The target was the bifunctional inhibitor/plant lipid transfer protein/seed storage helical domain-containing protein of Manihot esculenta.

Target sequence: MAKPKTLIFISYFILLVVSYPTQEKTIWCNTIATFPDGPCSVGGDQQCLLDFIEKYGAQSQPKNCICFPSESNSKERLCTCDIICQASPP

Starting nanobody, numbered sequentially along the chain: QVQLVETGGGLVQPGGSLRLSCTASGFDLSKANMTWYRQAPGKQRELVAVINARTGNANYTDSVRGRFTISRDNTKNMVYLQMNSLKPEDTAVYYCNVLDGDSWGQGTQVTVSS

All structures and binding outcomes described here were computational predictions, and none was measured in the laboratory.

## Design 1: D100N

The first change, D100N, replaced the binder's Asp100, a CDR3 residue that rested against Leu49 in a target helix. This form was predicted to perform worse than the starting nanobody, which remained the reference. Asn100 still lay against Leu49, so the contacts did not explain the loss. Removing the negative charge while keeping a similar size brought no apparent benefit.

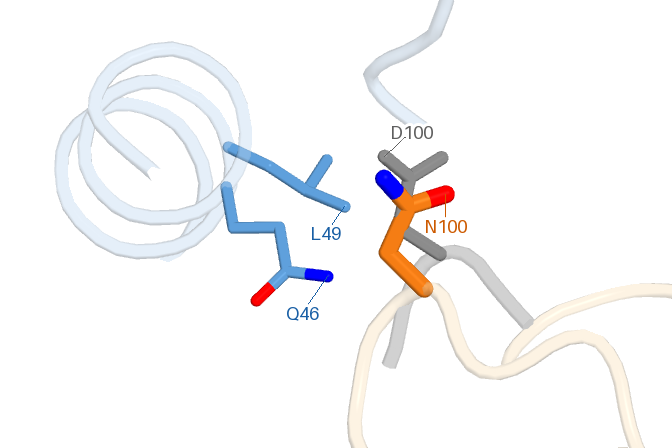
The D100N change beside target Gln46 and Leu49, with the old side chain in gray, the new one in orange and target residues in blue. In every panel, a dashed line is a polar contact in that particular model; the description keeps to bonds found in a majority of the models.

## Design 2: N52F

In CDR2, the binder's Asn52 formed a hydrogen bond with Glu54 on a target helix. The computed effect of N52F was a large loss in affinity, and no reliable binding arrangement emerged. A phenyl ring cannot donate that hydrogen bond, and its bulk may also have crowded the site.

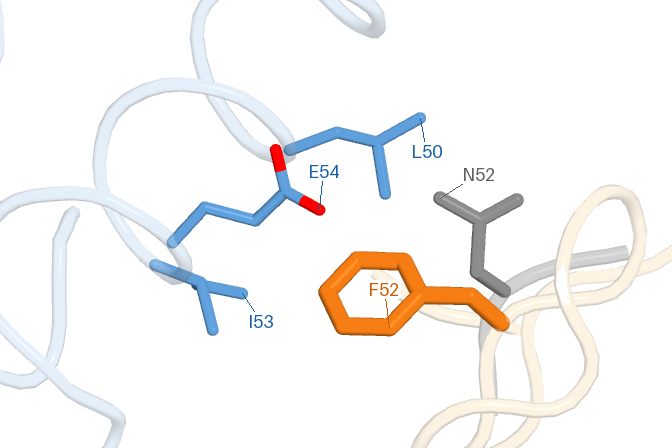
The N52F change with target Leu50, Ile53 and Glu54.

## Design 3: N52Y

N52Y exchanged the same asparagine, the partner of target Glu54, for an aromatic residue bearing a hydroxyl. The variant was predicted to leave the binder far less able to bind, and its placement on the target was again uncertain. Tyrosine can donate a hydrogen bond, but its hydroxyl lies much farther from the backbone than the asparagine amide, probably too far to substitute.

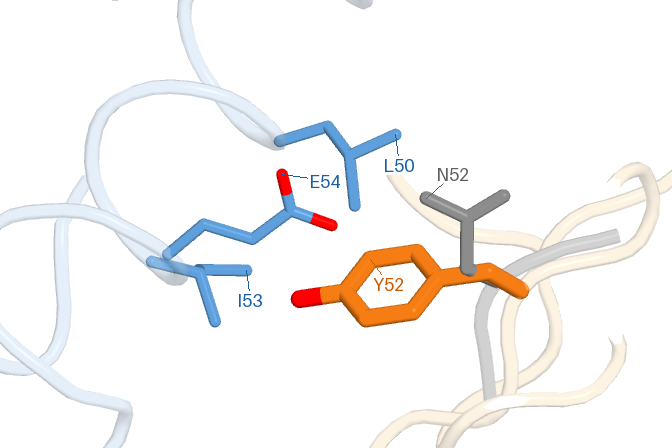
The N52Y variant overlaid on the earlier design's pose, with target Leu50, Ile53 and Glu54.

## Design 4: L99F

L99F altered the binder's Leu99 in CDR3, which lay against target Leu49, Leu50 and Ile53 and made a backbone hydrogen bond to Gln46. This form performed far worse than the reference in the prediction, and no dependable complex was obtained. Although phenylalanine is also hydrophobic, its broad, rigid ring may have fitted poorly among these aliphatic side chains.

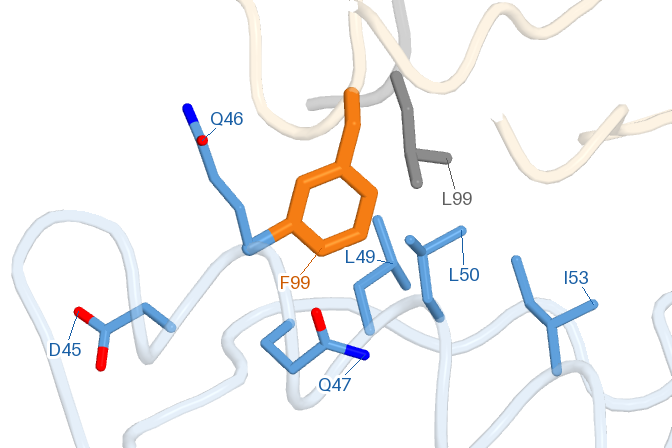
The L99F change with nearby target residues, including Gln46, Leu49, Leu50 and Ile53.

## Design 5: N57R and A58T

N57R and A58T were introduced together in CDR2, where neither original residue made consistent contact with the target. The pair gave a predicted gain in affinity, and this design became the reference. The binder's Arg57 grazed target Glu54, while its Thr58 had no lasting contact. A positive charge near the glutamate may have helped, as might an effect of threonine on the loop's shape, but the two contributions could not be separated.

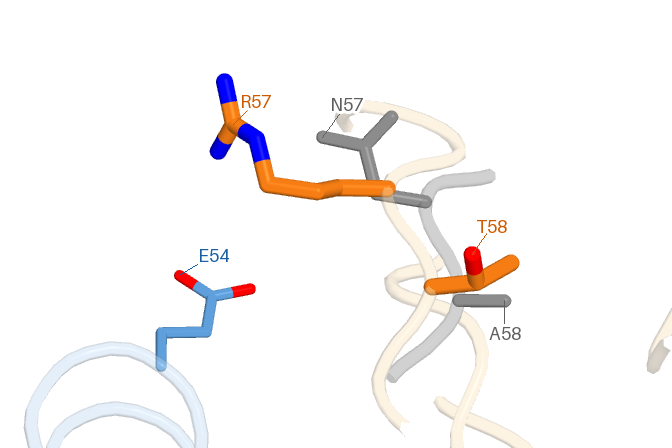
The N57R and A58T changes with target Glu54.

## Design 6: D100G

In the new reference, the binder's Asp100 sat against target Gln46 and Leu49, and D100G removed its side chain. The variant was expected to be better able to bind, and the change was carried forward. Gly100 only brushed the same two residues. Because the gain came with less contact, it may have reflected relief of crowding or greater backbone freedom in CDR3.

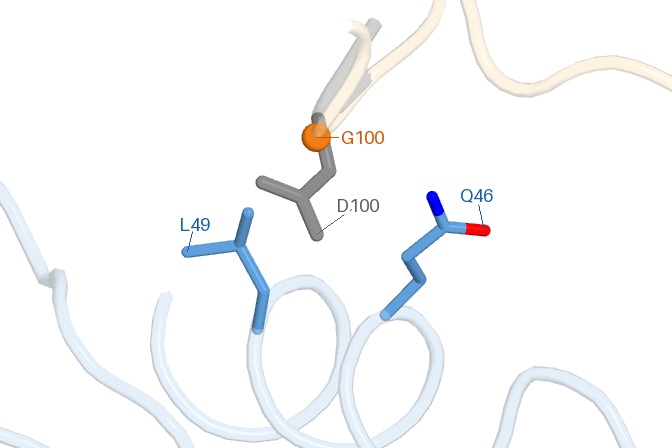
The D100G change with target Gln46 and Leu49.

## Design 7: G100K

G100K placed a long, positively charged side chain where the binder's glycine had lightly touched target Gln46 and Leu49. Modelled against the target, this form performed far worse than the reference. Lys100 lay against both residues and reached target Asp45, but formed no salt bridge with it. The added contact probably did not repay the cost of accommodating the side chain or of losing glycine's flexibility.

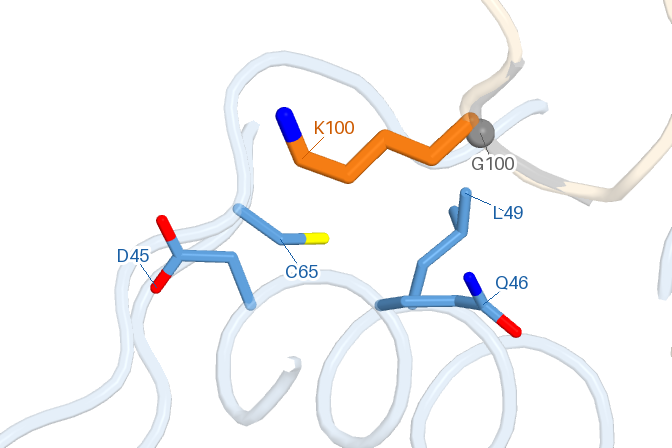
The G100K change with target Asp45, Gln46, Leu49 and Cys65.

## Design 8: L99I

L99I replaced the binder's Leu99, still in contact with target Leu49, Leu50 and Ile53, with its isomer. The prediction was a gain in affinity, and this design became the reference. Ile99 retained the two leucine contacts but no longer reached Ile53, and the binder's Asn59 lost a hydrogen bond that it had been making to the Ile53 backbone. These losses did not account for the gain. Branching nearer the backbone may have steadied CDR3 or matched the leucine pair more closely.

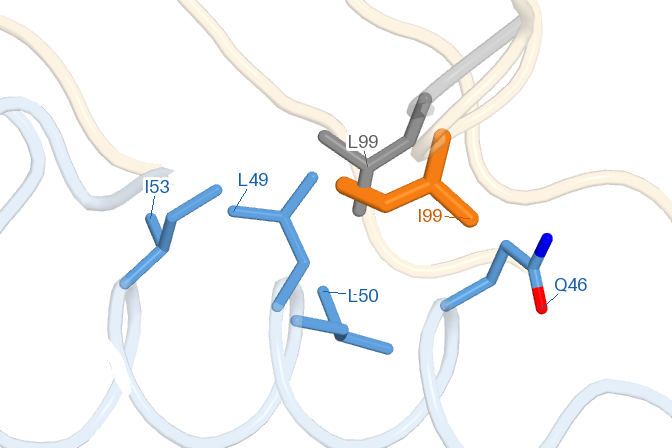
The L99I change with target Gln46, Leu49, Leu50 and Ile53.

## Design 9: G100R

G100R substituted arginine for the binder's Gly100, which had only slight contact with target Gln46 and Leu49. A large loss in affinity was computed. Arg100 settled against Gln46 alone, while the binder's Asn59 regained its hydrogen bond to the target's Ile53 backbone and met target Gly57. As with lysine, a long side chain seemed poorly tolerated here, whatever contacts appeared elsewhere.

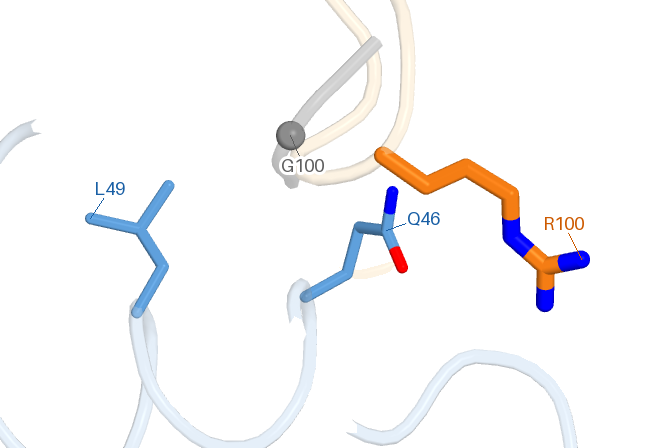
The G100R change with target Gln46 and Leu49.

## Design 10: N59S

The binder's Asn59, in CDR2, lay against target Ile53 and Ala58 and hydrogen-bonded to the backbone of the latter. Shortening it through N59S was predicted to leave the binder less able to bind. Ser59 preserved the hydrogen bond but lost the packing against both residues, which suggested that asparagine contributed by filling space as well as through its polar group.

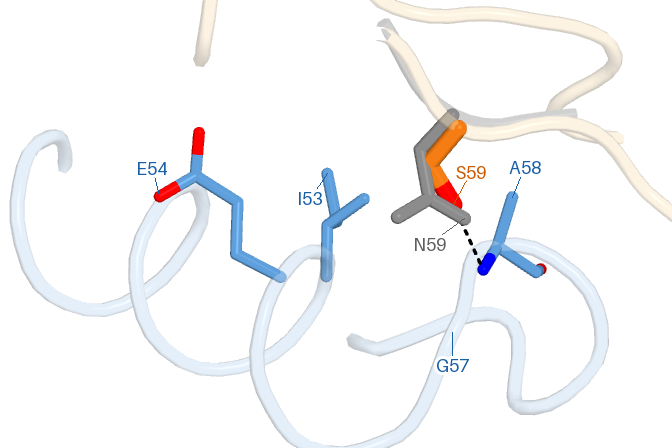
The N59S change with target Ile53, Glu54, Gly57 and Ala58.

## Design 11: R57Y and I99V

R57Y replaced the binder's arginine at the fringe of target Glu54, and I99V shortened the isoleucine lying on target Leu49 and Leu50. The combined form was predicted to perform far worse than the reference. Tyr57 rested against Glu54, Val99 kept both leucine contacts, and the binder's Asn59 exchanged its contact with target Ile53 for one with Gly57. The missing positive charge, the smaller hydrophobic side chain or both could have been responsible.

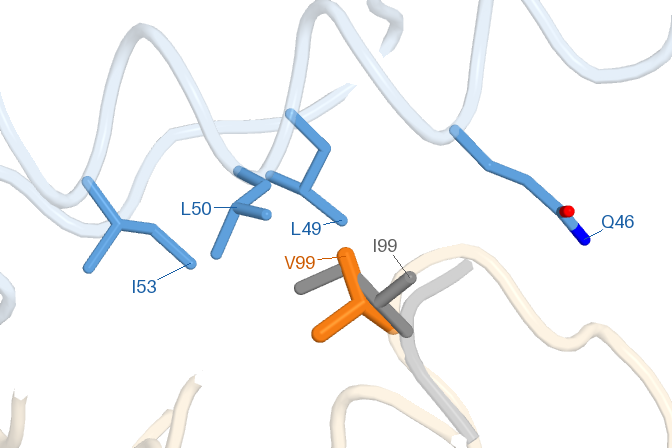
The I99V change with target Gln46, Leu49, Leu50 and Ile53.

## Design 12: N52F and I99W

N52F and I99W put aromatic rings in place of the binder's hydrogen-bond donor to target Glu54 and its isoleucine against Leu49 and Leu50. The predicted result was a large loss in affinity, with no well-defined bound arrangement. N52F alone had given a similar outcome in the starting nanobody, so the effect of tryptophan could not be judged, although it clearly offered no rescue.

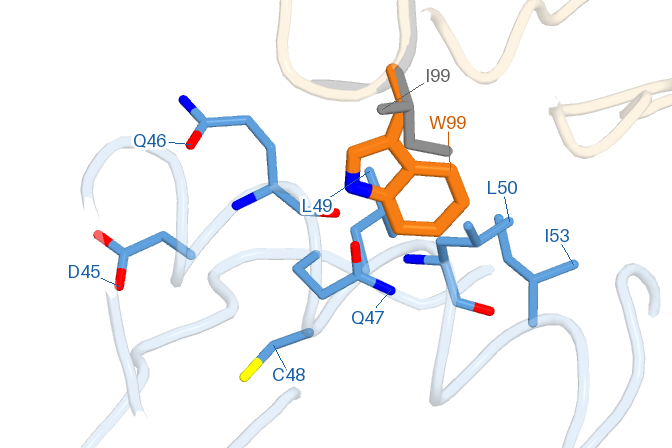
The I99W change overlaid on the earlier design's pose, with target residues including Gln46, Leu49, Leu50 and Ile53.

## Design 13: N52R

N52R replaced the binder's neutral partner for target Glu54 with a positively charged one. The variant was expected to be far less able to bind. Arg52 formed a salt bridge with Glu54 and lay against target Leu50, and the binder's Arg57 came into fuller contact with Glu54. However, the binder's Asn59 lost both its hydrogen bond and its packing with target Ala58. Making room for the longer side chain may have displaced CDR2 at a cost that outweighed the salt bridge.

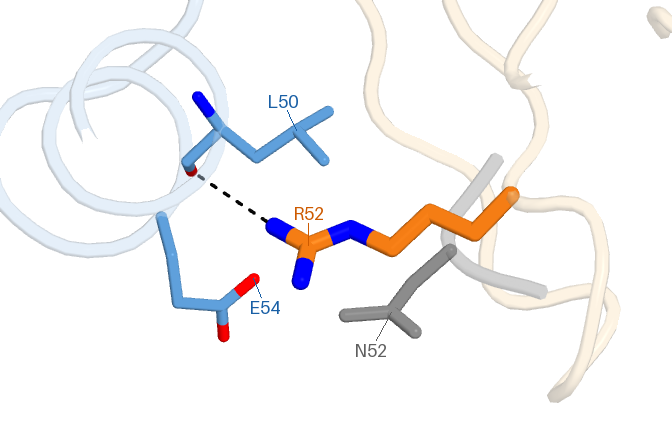
The N52R change with target Leu50 and Glu54.

## Design 14: R57K

R57K kept the positive charge of the binder's Arg57, which only skimmed target Glu54. This form was predicted to perform on a par with the reference, and arginine was retained. Lys57 touched Glu54 just as lightly, and the binder's Asn59 gained a contact with target Gly57. Arginine's particular geometry thus seemed unnecessary at this peripheral site, although the comparison did not test whether the charge mattered.

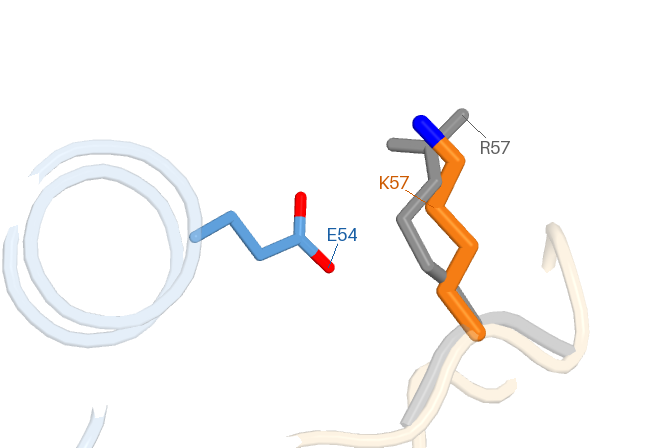
The R57K change with target Glu54.

## Design 15: N59R and I99P

N59R lengthened the binder residue that contacted target Ile53 and bonded to the Ala58 backbone, while I99P replaced the isoleucine against target Leu49 and Leu50. Together they gave a large computed loss in affinity, and the binder could not be placed reliably. Arginine may have overfilled its site, and proline may have distorted CDR3 by constraining the backbone, but neither change was tested alone.

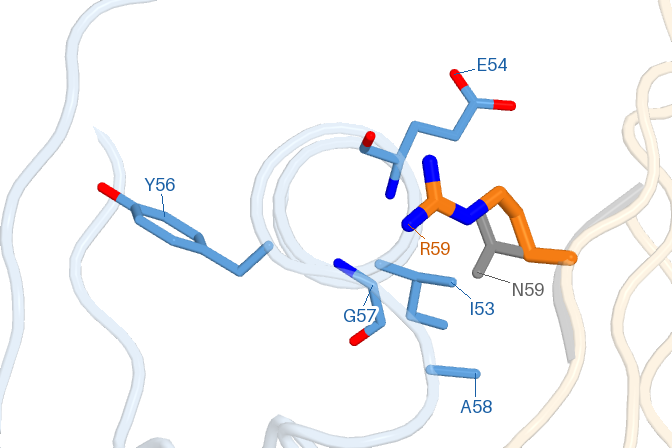
The N59R change overlaid on the earlier design's pose, with target Ile53, Glu54, Tyr56, Gly57 and Ala58.

## Design 16: N52D

N52D converted the binder's amide, hydrogen-bonded to target Glu54, into a carboxylate of nearly the same size. The variant was predicted to be far less able to bind, and yielded no trustworthy complex. Aspartate probably both removed the hydrogen-bond donor and repelled the glutamate. Taken with the aromatic and arginine variants, this suggested that the site required a compact size and a donor group together.

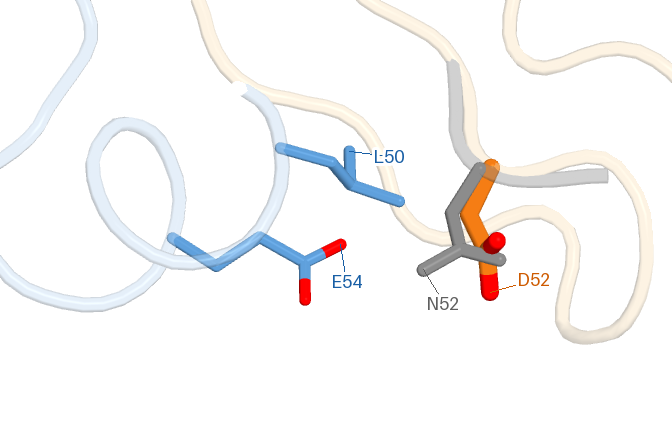
The N52D variant overlaid on the earlier design's pose, with target Leu50 and Glu54.

## Design 17: G100M

G100M introduced a long, uncharged side chain at the binder's Gly100, just within reach of target Gln46 and Leu49. This form performed far worse than the reference in the prediction. Met100 lay against target Asp45, Gln46 and Leu49, and the binder's Asn59 gained a hydrogen bond to the target's Ile53 backbone. Since methionine fared as poorly as lysine and arginine, bulk or lost backbone freedom was a likelier cause than positive charge.

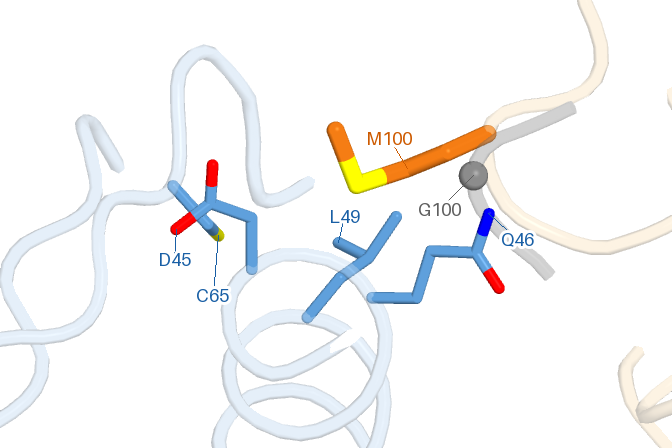
The G100M change with target Asp45, Gln46, Leu49 and Cys65.

## What the predictions favored

The best design overall was Design 8, which carried N57R, A58T, L99I and D100G. It was predicted to bind far better than the starting nanobody, and its interface was modelled with confidence.

Final sequence: QVQLVETGGGLVQPGGSLRLSCTASGFDLSKANMTWYRQAPGKQRELVAVINARTGRTNYTDSVRGRFTISRDNTKNMVYLQMNSLKPEDTAVYYCNVIGGDSWGQGTQVTVSS

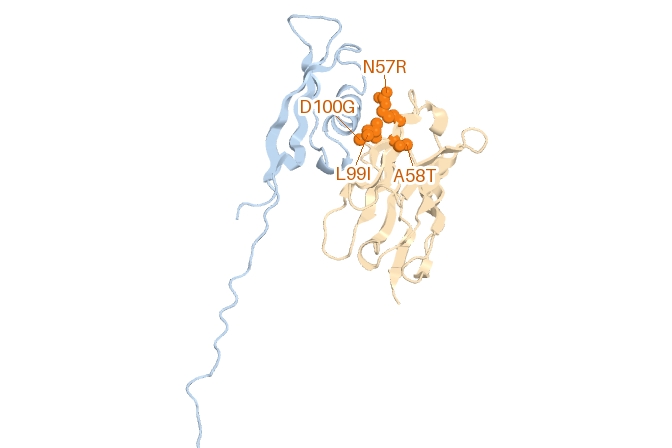
The whole final complex, with the target in pale blue, the binder in pale orange and the side chains that differ from the start as orange spheres.

Part of this interface came from binder positions that were never varied. Asn33 in CDR1 lay against target Leu50. In the framework, Leu47 contacted target Ile53 and Ala58 and made a backbone hydrogen bond to Gln61, Thr61 contacted target Ala58 and Gln59, and Asp62 met target Gln59 through both packing and a backbone hydrogen bond.

Among the varied binder positions, the predictions favored a medium-sized aliphatic residue at 99 against target Leu49 and Leu50, with isoleucine preferred to leucine and phenylalanine strongly disfavored. Position 100 did best as glycine. Position 52 called for a compact, neutral donor to target Glu54, and asparagine outperformed every replacement tried. Asparagine also suited position 59, where it combined packing against target Ile53 and Ala58 with a hydrogen bond to the Ala58 backbone. Position 57 accepted arginine or lysine, although its benefit was never separated from that of the binder's Thr58.

The features to avoid were long side chains at 100, aromatic or charged residues at 52, a phenyl ring at 99 and shortening to serine at 59. In these predictions, the target favored compact, well-fitted side chains over larger ones, even when the larger ones added contacts.